# A minibinder against a Bacteroidales siderophore biosynthesis protein

This site posed the problem of fitting a small protein against a surface of mixed charge. Arginines and lysines lay beside glutamates, with aromatic and aliphatic side chains among them, so a group that suited one residue could easily repel or crowd its neighbour. The target was a siderophore biosynthesis protein from Bacteroidales, possibly a single domain of it, and the binder was a helical design of 71 residues.

Target sequence: MPVIRDINEGNFRCCVWQTVETMEQLLSLLPDGGCRCHEEAQQRFTSPKRRYEFVAVRVLLQQMLPGAVIAYHESGKPYLQSSPWRISISHTDGFVAVILSLHGEVGVDIEQYGERVCRVASRFISSEESASGVWEQLLLWSAKETVYKMMNCREVDFREHLVSSCRQPDSIREAGCRGSLQMQTRHPEHCRTYHVFFETAERFVLTYSFSSDSAQG

Starting binder: MRRRLNRLRYRAAKAVLEALEPGEDVDAILRDDPDVDPDNPPKIEQAFKIVEAAIPEGEELTEEQVEEFAR

Modelled complex:
Amino acid sequence: MPVIRDINEGNFRCCVWQTVETMEQLLSLLPDGGCRCHEEAQQRFTSPKRRYEFVAVRVLLQQMLPGAVIAYHESGKPYLQSSPWRISISHTDGFVAVILSLHGEVGVDIEQYGERVCRVASRFISSEESASGVWEQLLLWSAKETVYKMMNCREVDFREHLVSSCRQPDSIREAGCRGSLQMQTRHPEHCRTYHVFFETAERFVLTYSFSSDSAQG
Amino acid sequence: MRRRLNRLRYRAAKAVLEALEPGEDVDAILRDDPDVDPDNPPKIEQAFKIVEAAIPEGEELTEEQVEEFAR
């Protein structure tokens, strides 16, 4: 079953697709047999894995919003052509995630579980934050990635410019947790608070956020 | 950019990205091509920021420091 998570909250929708198809199978799920998408993937990437992820994202988007076309701002941030929907995209080995919202900025991040994050945790975790375990550290990394995508700022230092209240009463130590945290941006050009939702699953952490205060955007 | 991608800096950034992006084609991410991963561009910037923070002011990255990132 390719869609393994479907979070639908009215004005936004976040989906996770577990990638188990061959490239040929993915392309068959797209209009025109995926010809245009495949050509674009080949032009952008030399890596078969990156080409696969590029196509898989478009397959998921086609199921969420038929006919949608992804383009990119100069910054590299994705948007949907001729559409009021805002989009954010993330992928990791075995999974792709897409979030759509009609209001405000959006962000999504999916990170495969791995213990290597502990080796660099002190370099992205502020001294004001506490994250003693792998899940907590991976969650903080993923939450900061999600917020960064929403900031539209350059030169962001995850340790100094992004600070969370992740010292939640419920320590995150296993798969199957759902919750949220607040992330403060302390960048010279960007100082806001974001509400970041998270879920832990057997193989990944998913974080996502959306702004509802920009309803007319 | 070339200065930021010298041999030791490249290897250190690769190790950081491997820790943060398990299962990804990190060499493809690190190629000097703005199209390599338009969906996840922040990780490249943060990986280099992490490497830069490990280098004392006025010094160059050493083989021992690179190995610490790769552990």

All structures and changes in binding were computed, and none was checked by experiment. Each mutant was made from, and compared with, the best design up to that point, called the template. Mutations always refer to the binder.

## The acidic loop and the side of helix 3

The first mutant, p.Asp37Leu, replaced a loop aspartate that formed a salt bridge with target Arg50. Introducing it was predicted to leave binding intact, and the template stayed. The leucine lay against target Phe45 instead, so nonpolar contact may have made up for the lost charge pair.

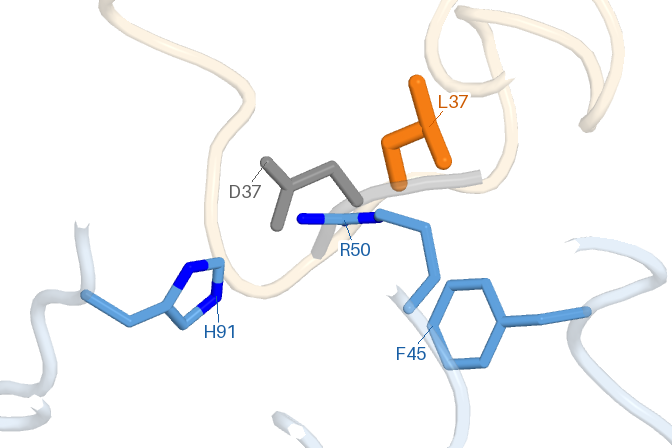
Close-up of p.Asp37Leu, with the old side chain in gray, the new one in orange, and target Phe45, Arg50 and His91 in blue. In every panel, a dashed line is a polar contact in that particular model; the text goes by what most predictions agree on, which may be fewer bonds.

In helix 3, p.Glu45Asp shortened a side chain that hydrogen-bonded to target Tyr148 and paired with target Arg154. Were the binder to take it on, the expected result would be no real change in binding, so it was not kept. The aspartate made no lasting contact with the target, which suggested that the glutamate's bonds had contributed little.

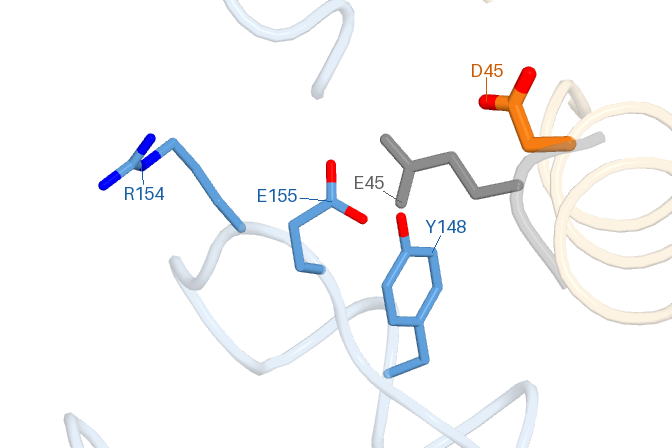
The p.Glu45Asp mutation beside target Tyr148, Arg154 and Glu155.

Back in the loop, p.Asp39Val removed a hydrogen bond donor's partner: the aspartate had bonded to target Tyr72 and rested on target Ile89. The prediction flagged it as possibly neutral for affinity, and it was set aside. Valine touched target Ile89, Ser90 and His91, apparently an even trade of hydrogen bonding for packing.

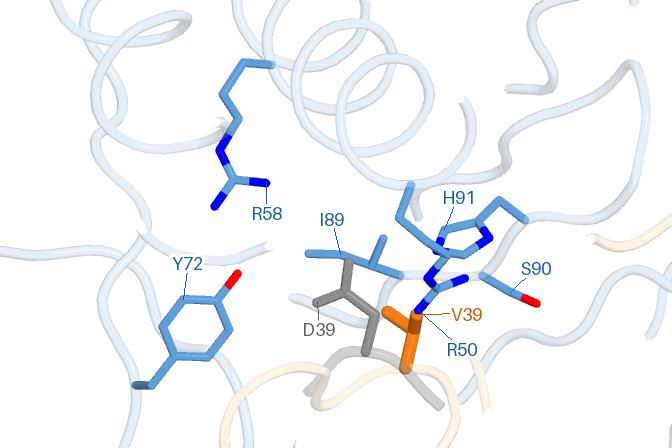
The p.Asp39Val mutation among target Tyr72, Ile89, Ser90 and His91.

## Across helices 1 to 3

The mutant p.Ala19Tyr + p.Arg31Gln + p.Gln46Lys altered an alanine lying against target Arg116, an arginine hydrogen-bonded to target Thr46, and a glutamine packed on target Trp141 and Phe158. In the model, the combination seemed to hurt binding, and it was dropped. No reliable bound arrangement emerged. A bulky tyrosine or a charge among the aromatic rings could have been responsible, but the effects could not be separated.

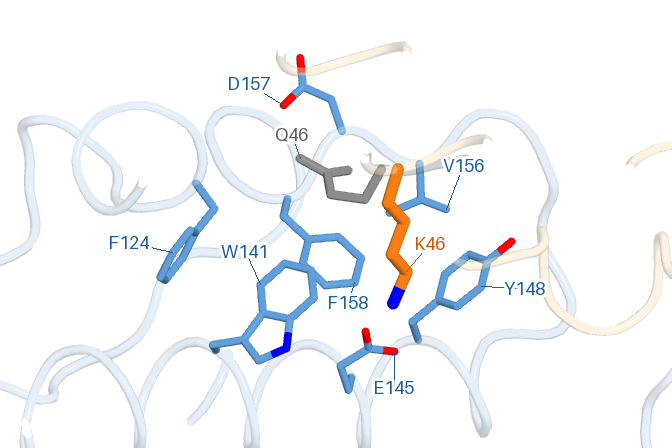
The p.Gln46Lys mutation, with the mutant laid onto the earlier design's pose, near target Trp141, Glu145 and Phe158.

In p.Val16Leu + p.Asp33Ala + p.Asn40Gln, the valine had only grazed target Val120, and the aspartate had no stable contact. The asparagine had brushed target Ile89, Ser90, His91 and Lys149. This mutant was predicted to be a poorer binder than the template and was discarded. Its placement on the target was uncertain, and the faint original contacts did not explain the loss.

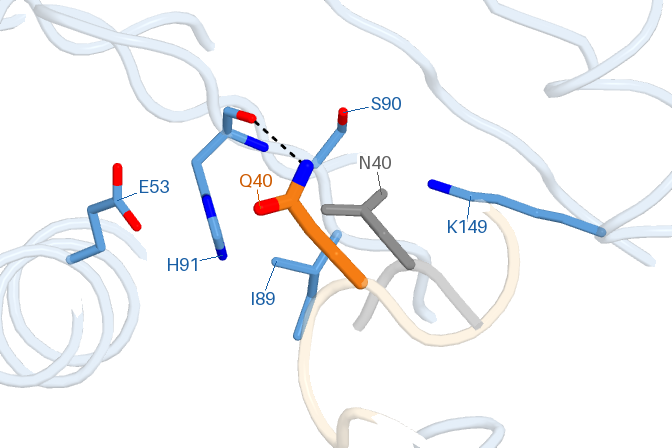
The p.Asn40Gln mutation near target Ile89, Ser90, His91 and Lys149.

## The loops flanking helix 2

Next came p.Glu21Ala + p.Asp32Gly + p.Asp39Glu. Binder Glu21 had sat near the like charge of target Glu111, Asp32 had no regular partner, and Asp39 had met target Tyr72 and Ile89. Introducing these mutations was predicted to raise binding, and the mutant became the template.

Neither Ala21 nor Gly32 held a contact, while Glu39 stayed on Ile89 without the bond to Tyr72. Binder Asp37 gained a hydrogen bond to target His91, and the backbone of binder Ala70 lost one to target Arg119. Relief of the repulsion at position 21 was a plausible cause, although that mutation was never tried alone.

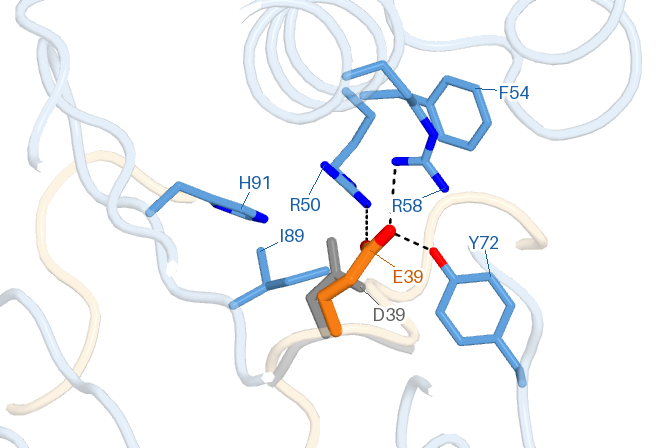
The p.Asp39Glu mutation near target Tyr72, Ile89 and His91.

The reversion p.Glu39Asp shortened the glutamate resting on target Ile89. Were the binder to adopt it, computed binding would be about the same, so Glu39 remained. The aspartate hydrogen-bonded to target His91, and binder Lys43 picked up a salt bridge with target Glu145. This implied that the preceding gain owed little to position 39.

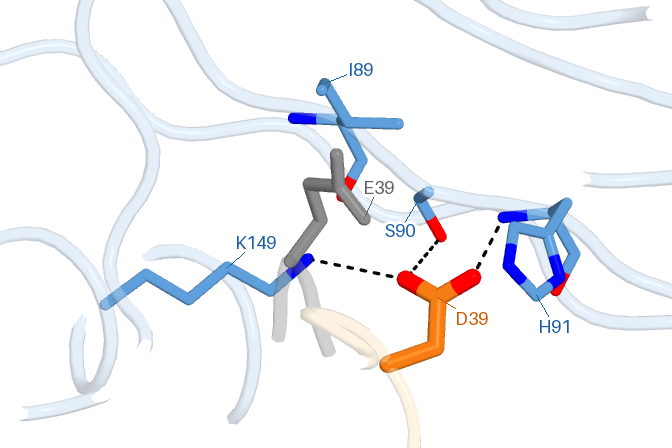
The p.Glu39Asp mutation, with the old binder laid onto the new pose, beside target Ile89, Ser90, His91 and Lys149.

## Helix 3 and the surrounding contacts

The mutation p.Lys49Val replaced a lysine that lay along target Glu155 and Asp157 and formed a salt bridge with Glu155. The prediction flagged a large affinity gain, and this mutant became the template.

Valine kept only the packing on Asp157. Binder Lys43 gained a salt bridge with target Glu145, binder Glu24 was no longer close to target Glu53, and binder Ala19 left target Arg116. A compact side chain may have let helix 3 seat better, which could outweigh a salt bridge made by a flexible lysine.

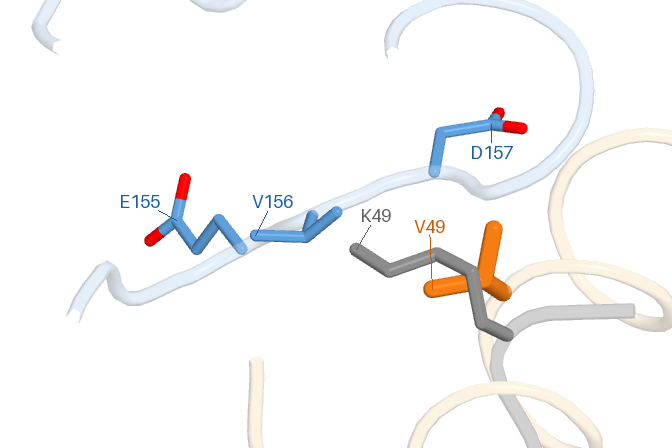
The p.Lys49Val mutation against target Glu155, Val156 and Asp157.

The mutant p.Leu20Gln + p.Asp37His + p.Arg71Gly changed a leucine packed on target Val120 and Trp141, and a terminal arginine that hardly reached target Arg119. It also replaced an aspartate that touched target Arg50 and hydrogen-bonded to His91, close to the like charge of Glu53. The combination seemed to hurt modelled binding severely and was rejected. It gave no dependable pose. Putting a polar amide on the hydrophobic patch was a reasonable suspect, but the other mutations could have contributed.

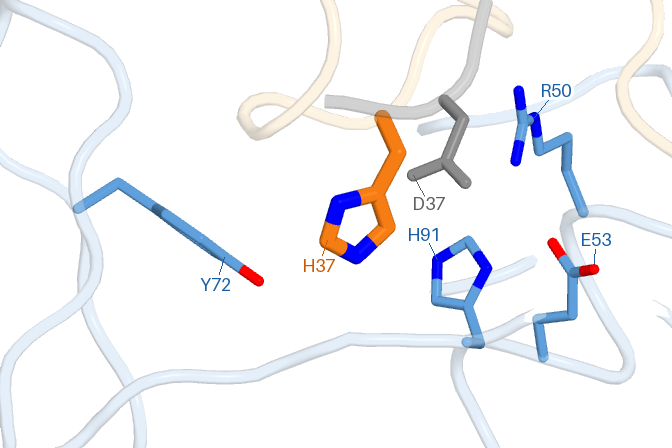
The p.Asp37His mutation near target Arg50, Glu53 and His91.

With p.Gln46His, a ring replaced a glutamine that packed on target Trp141 and Phe158 and hydrogen-bonded to the backbone of target Val156 and Phe158. The mutant was predicted to bind far more poorly than the template and was not kept.

Histidine still touched both aromatic residues and added target Tyr148, but the backbone bonds were gone. In helix 1, Val16 lost its packing on target Val120, and Ala19 lost its backbone bond to target Val117. The rigid ring probably could not reproduce the amide's geometry, and the binder shifted.

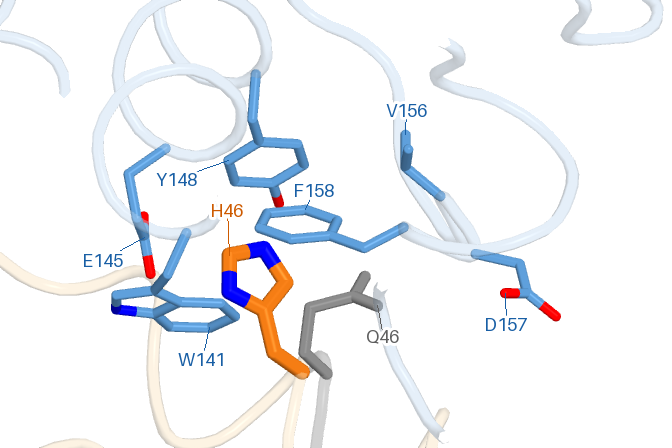
The p.Gln46His mutation among target Trp141, Tyr148, Val156 and Phe158.

The mutant p.Ala19Glu + p.Glu39Thr + p.Gln46Trp changed the same glutamine, along with an alanine that lay on target Val120 and bonded backbone to backbone with Val117. The replaced glutamate had touched target Ser90 and bonded to the backbone of His91. Introducing the set was predicted to lower binding sharply, and the template stood. The model could not place this binder with confidence. Crowding by tryptophan or a charge against Val120 might explain that, though neither was isolated.

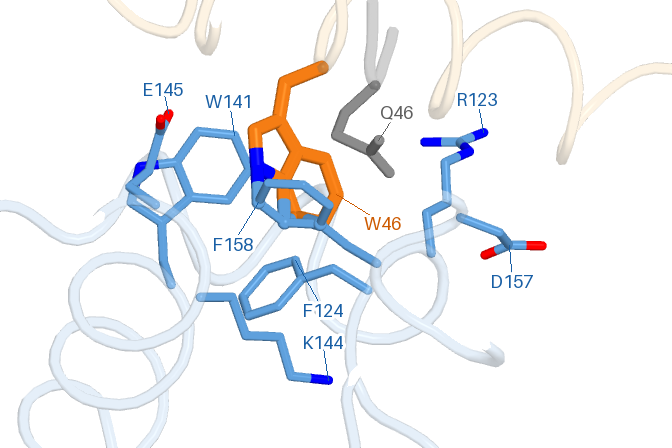
The p.Gln46Trp mutation near target Trp141, Glu145 and Phe158.

## The entry to helix 3 and its first turns

The mutation p.Glu39Asp was tried again, now with Val49 present and the glutamate contacting target Ser90 and the His91 backbone. Were the binder to take it on, no clear change in binding would be expected, so Glu39 stayed. Aspartate bonded to target Tyr72 and packed on it and Ile89, while binder Pro38 took over from Asp35 against target Phe45. The loop seemed to have several comparable ways to sit.

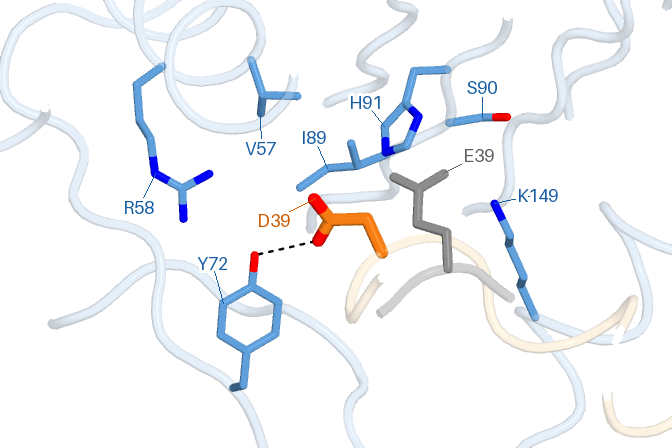
The p.Glu39Asp mutation near target Tyr72, Ile89, Ser90 and His91.

In p.Glu18Lys + p.Glu39Ile + p.Lys43Glu, binder Glu18 had just skimmed target Arg116, and Glu39 had met target Ser90 and His91. Binder Lys43 had formed salt bridges with target Glu111 and Glu145 and rested on Trp141. The prediction flagged a large affinity loss, and the mutant was dropped.

Lys18 remained marginal, Ile39 packed on target Ile89, and Glu43 now faced both target glutamates. Turning attraction into repulsion was the likeliest cause, although position 43 was not changed alone.

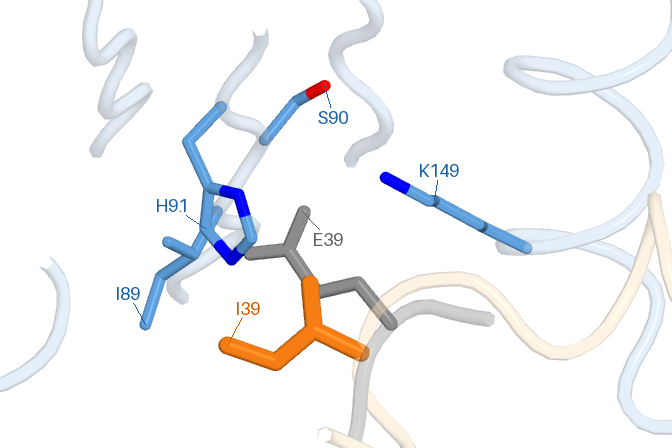
The p.Glu39Ile mutation beside target Ile89, Ser90, His91 and Lys149.

The mutation p.Gln46Asn kept the amide that bonded to the backbone of target Val156 and Phe158, but shortened its reach by one carbon. It seemed to hurt computed binding greatly and was not adopted. Asparagine still packed on target Trp141 and Phe158, but bonded to Glu145 instead. As with histidine, helix 1 lost contacts at Val16 and Ala19. Both results suggested that aromatic packing was not enough without the backbone bonds.

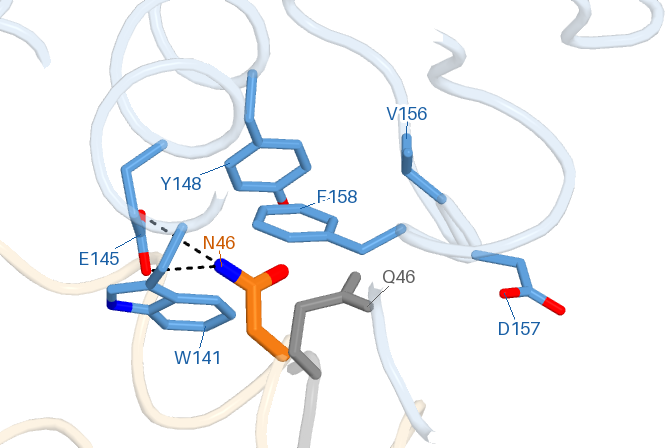
The p.Gln46Asn mutation among target Trp141, Glu145, Val156 and Phe158.

At the start of helix 3, p.Asn40Leu replaced an asparagine that had no persistent target contact in this template. The mutant was predicted to be the better binder and became the template. Leucine had no steady contact either, but binder Pro38 gained packing on target Phe45 and Pro42 on target Lys149, while Glu39 left target Ser90. The benefit was presumably indirect, perhaps from leucine's stronger preference for a helix.

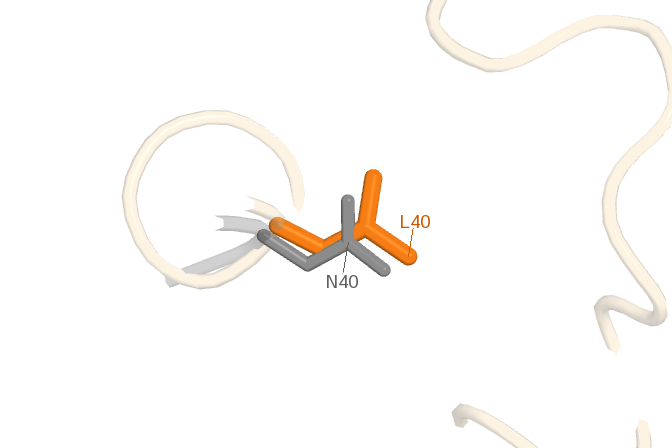
The p.Asn40Leu mutation, with no target residue near enough to be drawn.

## The interface as a whole

The best design carried p.Glu21Ala + p.Asp32Gly + p.Asp39Glu + p.Asn40Leu + p.Lys49Val. It was predicted to bind far better than the starting design, with a confidently modelled interface.

Final binder: MRRRLNRLRYRAAKAVLEALAPGEDVDAILRGDPDVDPELPPKIEQAFVIVEAAIPEGEELTEEQVEEFAR

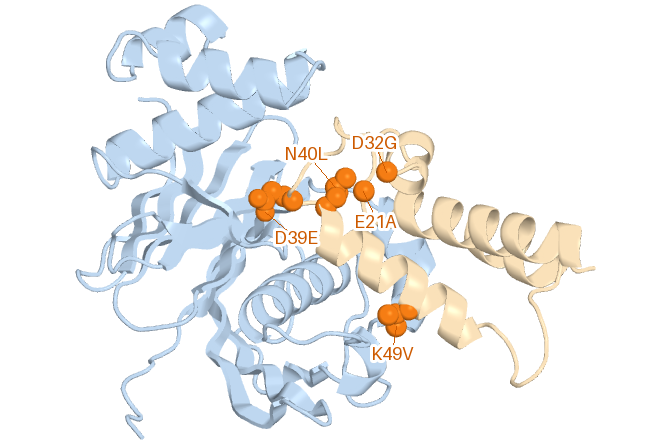
The final complex, with the target in pale blue, the binder in pale orange, and side chains that differ from the start as orange spheres.

The predictions favored an interface centred on helix 3. The firmest preferences were glutamine at 46, long enough to reach the backbone of target Val156 and Phe158, and compact valine over lysine at 49, against target Asp157. Leucine was preferred to asparagine at 40, despite making no steady contact.

Evidence from combined mutations pointed, less firmly, to a positive charge at 43 facing target Glu111 and Glu145. It also favored a small residue at 19 and a hydrophobic one at 20 on the target's Val120 and Trp141 patch. Binder Asp35, bonded to target Thr46 and Ser47, and Ile50 and Phe69, packed on target Arg123, also formed part of the interface but were never varied. Positions 37, 39 and 45 tolerated the single substitutions tried.

The predictions argued against a shorter or ring-shaped side chain at 46 and, more tentatively, against acidic residues near target Glu111 and Glu145 or polar ones on the hydrophobic patch.